# Reviewing a minibinder against a ketoreductase domain

A phenylalanine on one of the target's loops lies where the binder's first and fourth helices both reach the surface. The target is a ketoreductase (KR) domain-containing protein, and the binder is a helical minibinder of 85 residues. All structures and binding effects described here are computed, not measured.

Target sequence: MIPLTTIKAANAALSTRLPSPICVFLGGTTGIGYFTLQKLVASTVSPKVYYIGRTPANAEVVQKRLEEINPKGTYIFVQCDILVIKNINKACEEILQKEKEINILWLSAGMFRIGFPDTPDGLNFMAAISYFAHMKFVINLLPLLKASAANGHFARVIRILAGGLEWGMDPNDLEMSKSYFFTSRLHHVTSTTVALDYLAKENPEISFIHASAGSVKTEGQDMPGVFGFLVRTILWVAGRWILTPADESGERNLFNATSEIYPASKKAEEAIALLSGEGKGEGEDVAVGLDGIKGSGCYTIHANGTAKSGKKVLLEYRETGFGKKFWEHTLSVYKRIEEGYEQEAGTA

Starting binder sequence: MTEEEKEEELFIKYLVLSEAIIKALNTAQKKDTGEPVSKEELQIYKDVDEKSKKDPDFVVKMPKSAIMIIAEYIQDVFGENDDYN

Backbone model:
Amino acid sequence: MIPLTTIKAANAALSTRLPSPICVFLGGTTGIGYFTLQKLVASTVSPKVYYIGRTPANAEVVQKRLEEINPKGTYIFVQCDILVIKNINKACEEILQKEKEINILWLSAGMFRIGFPDTPDGLNFMAAISYFAHMKFVINLLPLLKASAANGHFARVIRILAGGLEWGMDPNDLEMSKSYFFTSRLHHVTSTTVALDYLAKENPEISFIHASAGSVKTEGQDMPGVFGFLVRTILWVAGRWILTPADESGERNLFNATSEIYPASKKAEEAIALLSGEGKGEGEDVAVGLDGIKGSGCYTIHANGTAKSGKKVLLEYRETGFGKKFWEHTLSVYKRIEEGYEQEAGTA
Amino acid sequence: MTEEEKEEELFIKYLVLSEAIIKALNTAQKKDTGEPVSKEELQIYKDVDEKSKKDPDFVVKMPKSAIMIIAEYIQDVFGENDDYN
């Protein structure tokens, strides 16, 4: 686990290193995204933040808080229900019209639920909210990230879900249409890493991270009876591994979003030359990517903050061309949905 | 069986138990809010209730990956975090 002193020192340096980042935060209004956004705003000079949410009332609370922390920043709410792909296109177009670059795309929106109906686009609810909505933001905003990188500026995509908990997926059921509910959750975790790994290969100038959210300590979780005991026992066991105070979680995730130890692969040699060396502690040396190679551009950050190589099956996906196949399938799903919109508009 | 096949089989066993726990917790919430519960949902609820009463520490024996996923569900459903936007 990276020492908190190392984390805080790196974050304190942001006012010099990345004083005016342009950021897009999907999921910045509550939870880990909100804690991280507050730390980013406090640690930079004049940040510009697009924060995306469904509910304007929640945005008013966030707006006031961010302005209290740092009145030099610019904070723009973008209303978007991410279960509908065309809403994502509209939200991203608003940003594209106002910006020529972005430095950070933060993606922490989502929830783990059962029993929800398919989305209006005909997607399984968990597939939509865990994978497709987030990748659609990546697709739409990738030109702005590439523009930042082309100008020599910082560019990172960070997805907060369950980095390091990947396991294989069924290559013959890419949308998990025939699988159990629980395995579909694990499938979307693996899908995220496979997609970001492929995108890192295709966009070597951009840094890509899949990090674990971890568990934040909560109060007032009081279900009575046997199931209340079961819930408390599960949270107690889980807390032995990753339960982190909200303030510390914000610091650690700001480090994940901004640190130079997770470079784009195109910058790996430069980063190693500057940061690696004898006597470097954890969090001071260039991280190992999914493939086990320092600075390779796609990182999975585990709940304990450690970046490690992925399971062998993930590397086999690279070797067999599965990453490309899976990404092409992802694009085909969006194409099918968007053609459906065009048919409705064109058929009067 | 290879070691990978043995580990996958064990992982699948705990996935089934983990799914049953999540379904039972969802059913418990439905009962609290008065939402209708199917016969299949009620049976899973009863099975998990009986397992918990018979072996109160069975959760401690589960793999870390399974526990972490159930904990995520609990925090999303029973916590104050509603951020799917």

Each round mutates the current lead, initially the starting binder, and is compared with it.

## Helix 4 and the end of helix 1

Round 1 combines A28K and I70T. Binder Ala28 grazes target Phe227, while binder Ile70 rests on target Ile234. Computed binding goes down. The lysine reaches target Met223 and the threonine still meets Ile234. A smaller, polar residue may cover that isoleucine poorly, though either mutation could be responsible.

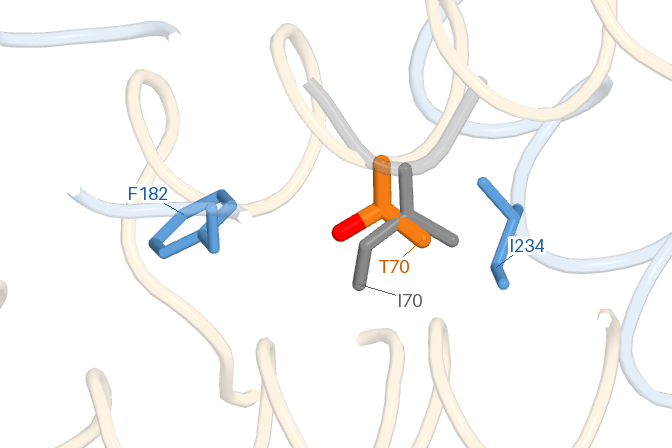
I70T beside target Phe182 and Ile234, with the old side chain in gray, the new in orange and target residues in blue. Each close-up shows one of several predicted models, with close polar atoms joined by dashes; only those that persist from model to model count as bonds in the text.

Round 2 makes Y73L and V77W in helix 4. The tyrosine lies against target Phe112, the loop phenylalanine, and the valine only brushes Phe112 and Arg113. Predicted binding is far weaker, and no reliable bound structure emerges. Losing an aromatic partner for Phe112 or crowding the loop with tryptophan could each explain it.

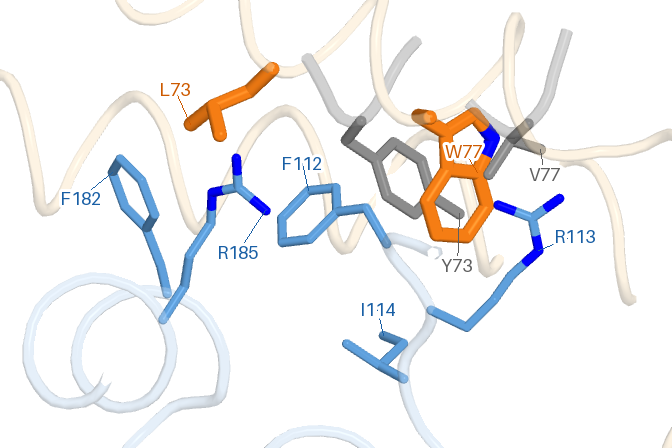
Y73L and V77W near target Phe112, Arg113 and Ile114.

Round 3 pairs K64I with D76Y in the same helix. The lysine contacts target Trp241; the aspartate touches target Met111 and Phe112 and hydrogen-bonds to the latter's backbone. Computed binding drops sharply, and the binder cannot be placed with confidence. Loss of the backbone bond is a plausible cause, but this pair does not isolate it.

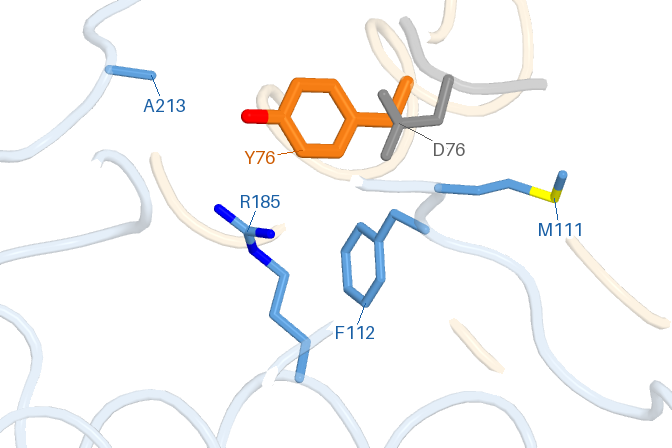
D76Y with target Met111, Phe112, Arg185 and Ala213.

Round 4 introduces Q29H in helix 1, where the glutamine has no consistent target contact. Predicted binding is stronger, and this variant becomes the current lead. The histidine finds no lasting partner either, and some packing elsewhere is lost, so the contacts do not explain the gain.

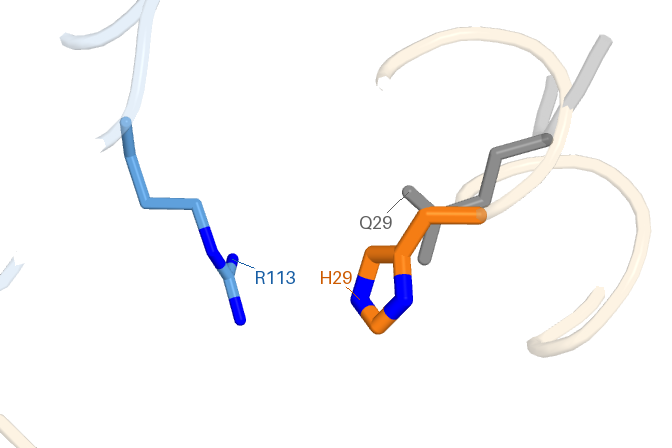
Q29H shown with target Arg113.

Round 5 applies I69T and Y73M to helix 4. The isoleucine sits among target Phe112, Phe182 and Leu186, and the tyrosine against target Phe112 and Arg113. The result is much weaker predicted binding, with no dependable pose. Both mutations probably thin the hydrophobic cover around Phe112.

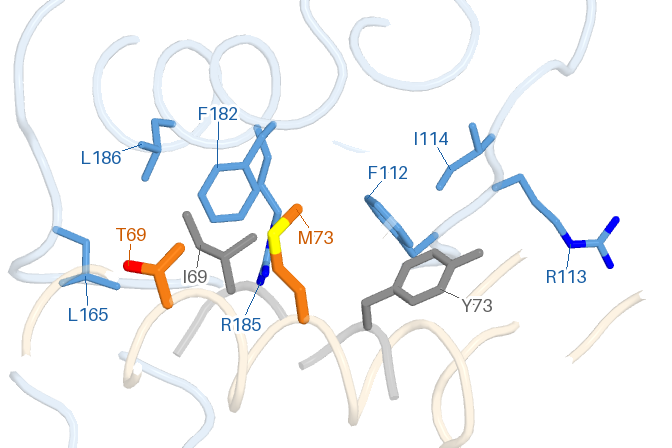
I69T and Y73M among target Phe112, Arg113, Phe182 and Leu186.

Round 6 makes H29R, replacing the helix 1 histidine that lacks a regular target partner. Computed binding falls steeply, and the bound arrangement is uncertain. Repulsion from target Arg113 is conceivable, since glutamine and histidine are largely neutral, but no contact establishes it.

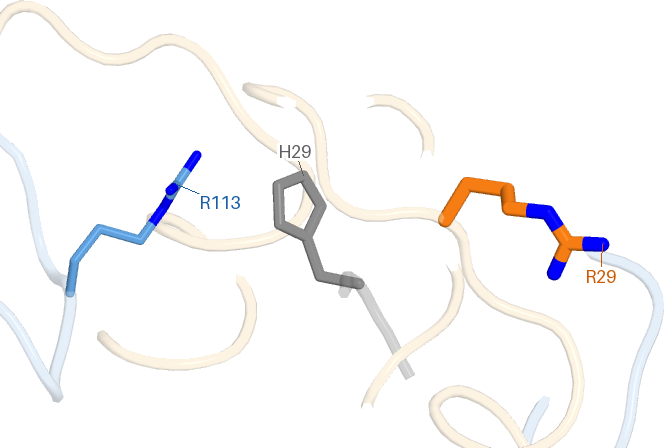
H29R laid onto the earlier design's pose, with target Arg113.

Round 7 brings K64R and I74G to helix 4. The lysine leans on target Trp241, and the isoleucine nestles among target Val231, Ile234 and Leu235. Predicted binding is far weaker, without a trustworthy pose. Glycine removes a hydrophobic side chain and tends to destabilize helices, making it the likelier cause, though the arginine may contribute.

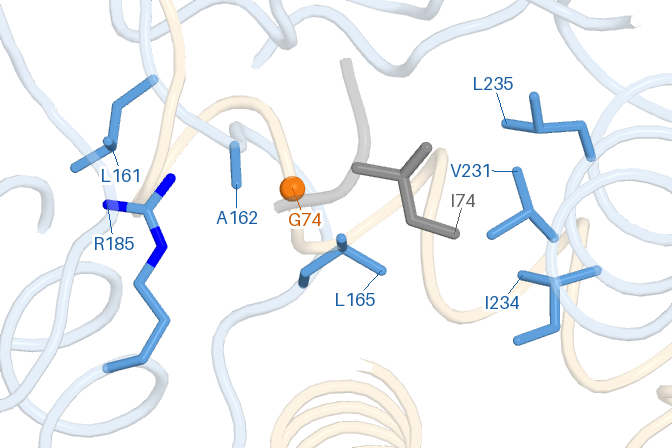
I74G laid onto the earlier design's pose, near target Val231, Ile234 and Leu235.

## The target's hydrophobic helices and the Phe112 loop

Round 8 joins L15I in helix 1 with I67W in helix 4. Binder Leu15 touches target Phe182, and binder Ile67 meets target Val237 and Ala238. Computed binding goes down heavily, leaving no clear pose to inspect. Tryptophan may be too bulky against the target helix, and β-branched isoleucine may suit helix 1 less well.

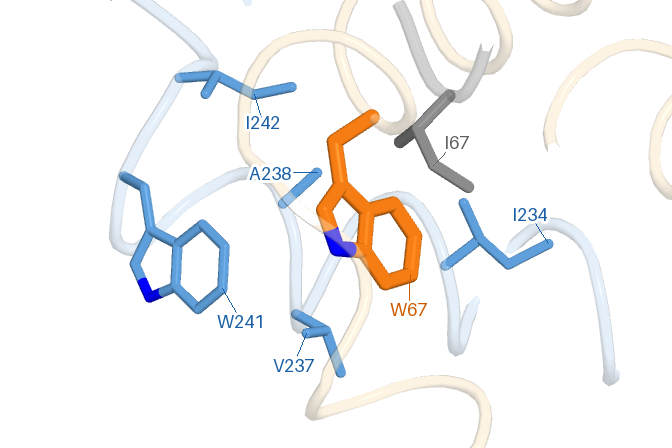
I67W facing target Ile234, Val237, Ala238 and Trp241.

Round 9 makes S52I in helix 2 and V77E in helix 4. The serine scarcely reaches target Leu230, while the valine rests against target Arg113. Computed binding goes up, and both mutations join the current lead. Binder Ile52 now packs against target Val226, Phe227 and Leu230, and binder Glu77 forms a salt bridge with Arg113. Each appears to match its surroundings, one hydrophobic and one charged, but their contributions cannot be separated.

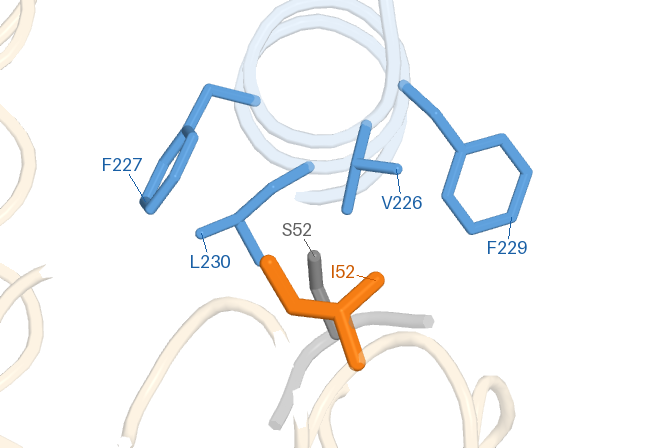
S52I with target Val226, Phe227, Phe229 and Leu230.

Round 10 tests L15A in helix 1 and D49I in helix 2. The leucine now contacts target Tyr180, Phe182 and Thr183, and the aspartate lies against target Phe227. Predicted binding is weaker. The alanine keeps only Phe182; the new isoleucine meets Phe227, but binder Ile52 loses that contact. Reduced packing in either place could account for the decline.

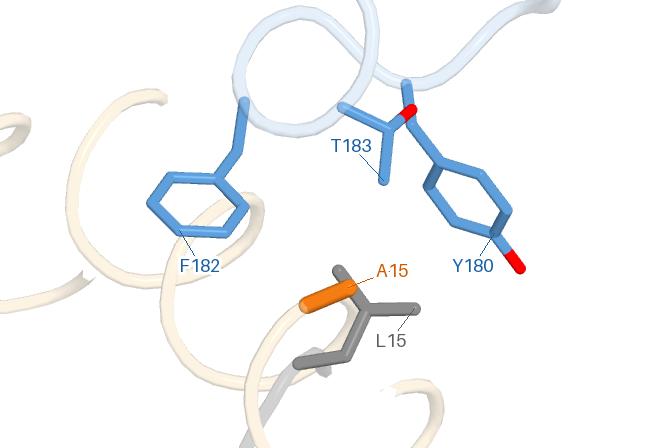
L15A beside target Tyr180, Phe182 and Thr183.

Round 11 takes D76Y alone. The aspartate contacts target Met111 and Phe112 and hydrogen-bonds to the Phe112 backbone, while its own backbone bonds to target Arg113. Computed binding falls a long way. The tyrosine still touches Phe112 but makes none of those hydrogen bonds, suggesting that this loop needs a compact acceptor. This mutation could also be enough to explain round 3.

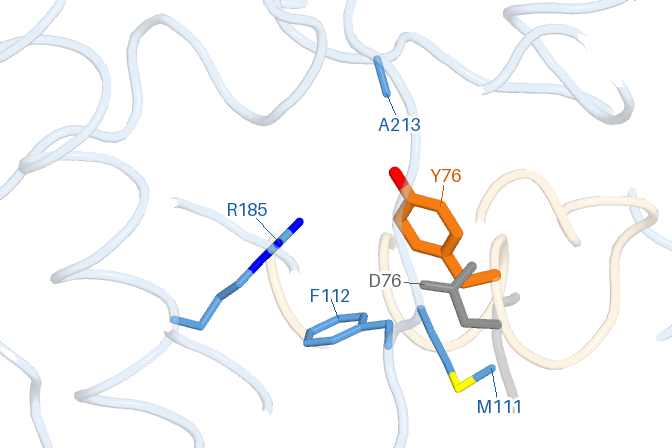
D76Y near target Met111, Phe112 and Arg185.

## Helix 1, helix 3 and the C-terminal tail

Round 12 places E8Y and F11Y in helix 1. Both original residues touch target Trp167, and the phenylalanine also meets target Phe182, Thr183 and Leu186. Predicted binding is much weaker. Both tyrosines retain Trp167, but binder Tyr11 gives up Phe182 and Thr183, and binder Glu19 loses its hydrogen bond to the Phe182 backbone. The larger side chains may shift how the helix sits.

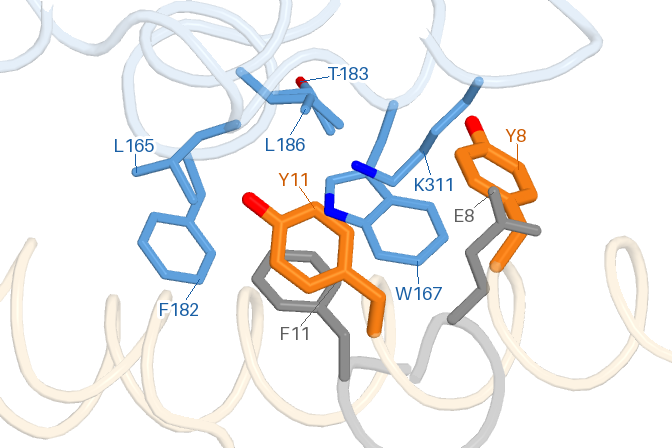
E8Y and F11Y around target Trp167, Phe182, Thr183 and Leu186.

Round 13 changes the binder's C-terminal residue with N85Y. The asparagine contacts target Arg54 and Ile82 and hydrogen-bonds to the target backbone at Cys80 and Ile82. Computed binding is essentially unchanged, so the current lead stays. Tyrosine preserves those bonds and adds one from its backbone to target Thr29, while binder Tyr84 loses hydrogen bonds to target Arg54 and Asp81. The gains and losses may cancel.

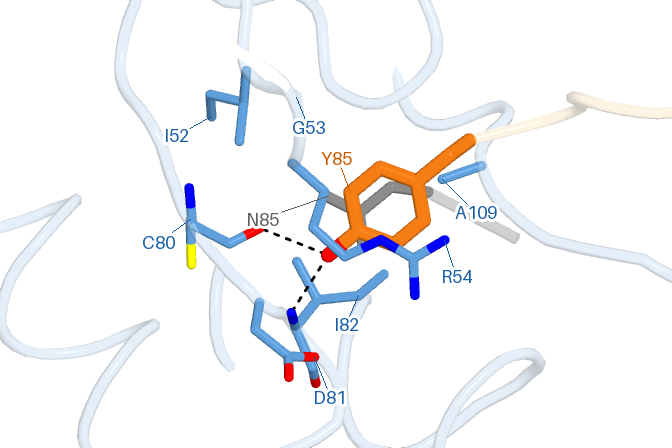
N85Y with target Gly53, Arg54, Cys80 and Ile82.

Round 14 couples E19V with N85Q. The helix 1 glutamate lies along target Tyr180, Phe181 and Phe182 and hydrogen-bonds to the phenylalanines' backbone; the tail asparagine has the contacts just described. Far weaker predicted binding follows. Valine still touches Phe181 and Phe182, and glutamine meets target Gly53 and Arg54, but neither keeps its bonds to the target backbone. Losing these polar anchors is the likely cost, in unknown proportions.

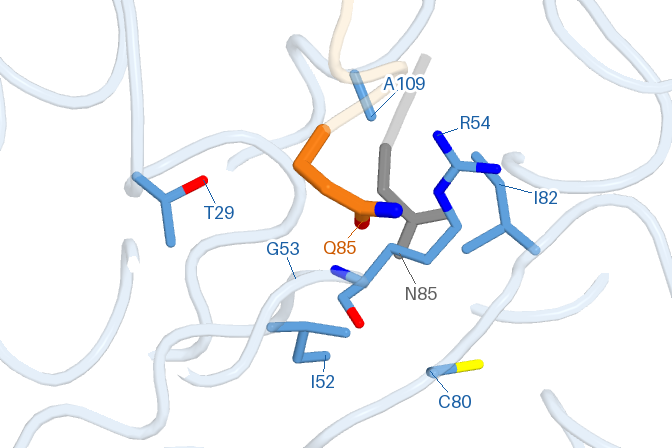
N85Q beside target Gly53, Arg54, Cys80 and Ile82.

Round 15 makes A28E in helix 1 and V60L in helix 3. The alanine now contacts target Met223, and the valine just skims target Val237. Predicted binding is stronger, and both mutations are carried forward. The glutamate stays on Met223, and the leucine only grazes target Trp236 and Val237. Elsewhere, target Ile114 gains packing from binder Tyr73 and a hydrogen bond between its backbone and binder Glu77. The benefit may be indirect, as the local contacts explain little.

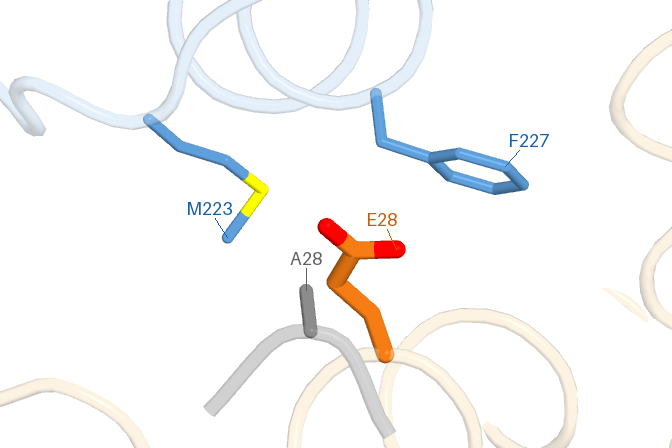
A28E near target Met223 and Phe227.

Round 16 combines F11Y and K23R in helix 1. The phenylalanine rests on target Trp167 and the lysine on target Phe181. Computed binding goes down. Those contacts persist and the tyrosine adds target Leu186, but binder Glu77 loses its bond to the target Ile114 backbone. That loss, or a hydroxyl in hydrophobic surroundings, might outweigh the added packing.

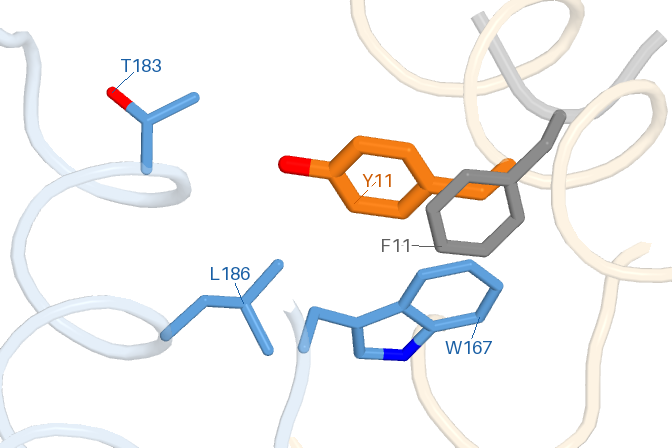
F11Y with target Trp167, Thr183 and Leu186.

## The whole interface

The best design is the lead from round 15, carrying A28E, Q29H, S52I, V60L and V77E. Its predicted binding is far stronger than the starting binder's, and its interface is modelled with confidence.

Final binder sequence: MTEEEKEEELFIKYLVLSEAIIKALNTEHKKDTGEPVSKEELQIYKDVDEKIKKDPDFVLKMPKSAIMIIAEYIQDEFGENDDYN

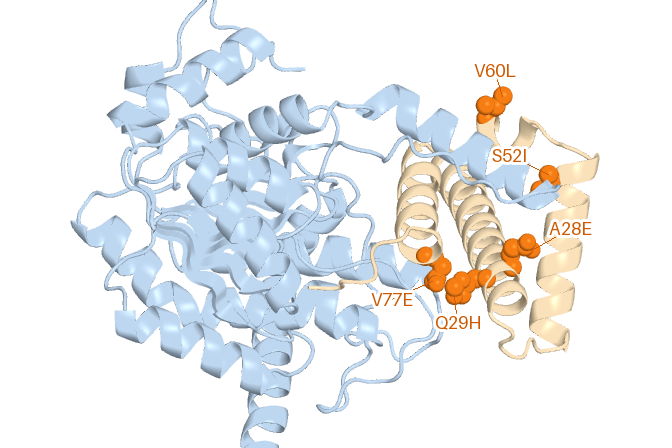
The final complex, with the target in pale blue, the binder in pale orange and side chains that differ from the start as orange spheres.

The predictions favor a broad hydrophobic face. Binder Ile69 and Tyr73 cover target Phe112, while binder Phe11 and Leu15 cover the patch around target Trp167 and Phe182. Isoleucines at binder positions 52, 67, 70 and 74 follow the target's helical stretch from Val226 to Ala238. The evidence for these positions comes from paired mutations, so it supports the pattern better than any single residue.

They also favor well-placed polar anchors. The clearest is binder Asp76 on the target Phe112 backbone, joined by binder Glu19 on the backbone of target Phe181 and Phe182, and binder Glu77 opposite target Arg113. In the binder's tail, Tyr84 engages target Arg54 and Asp81, and either asparagine or tyrosine at position 85 keeps the hydrogen bonds to the target backbone. Histidine is preferred at binder position 29, for reasons that remain unclear.

The predictions argue most directly against tyrosine at binder position 76 and arginine at 29. Less directly, they disfavor shrinking the binder's hydrophobic contact residues or making them polar, replacing its Tyr73, and introducing tyrosine at 11 or tryptophan at 67 or 77.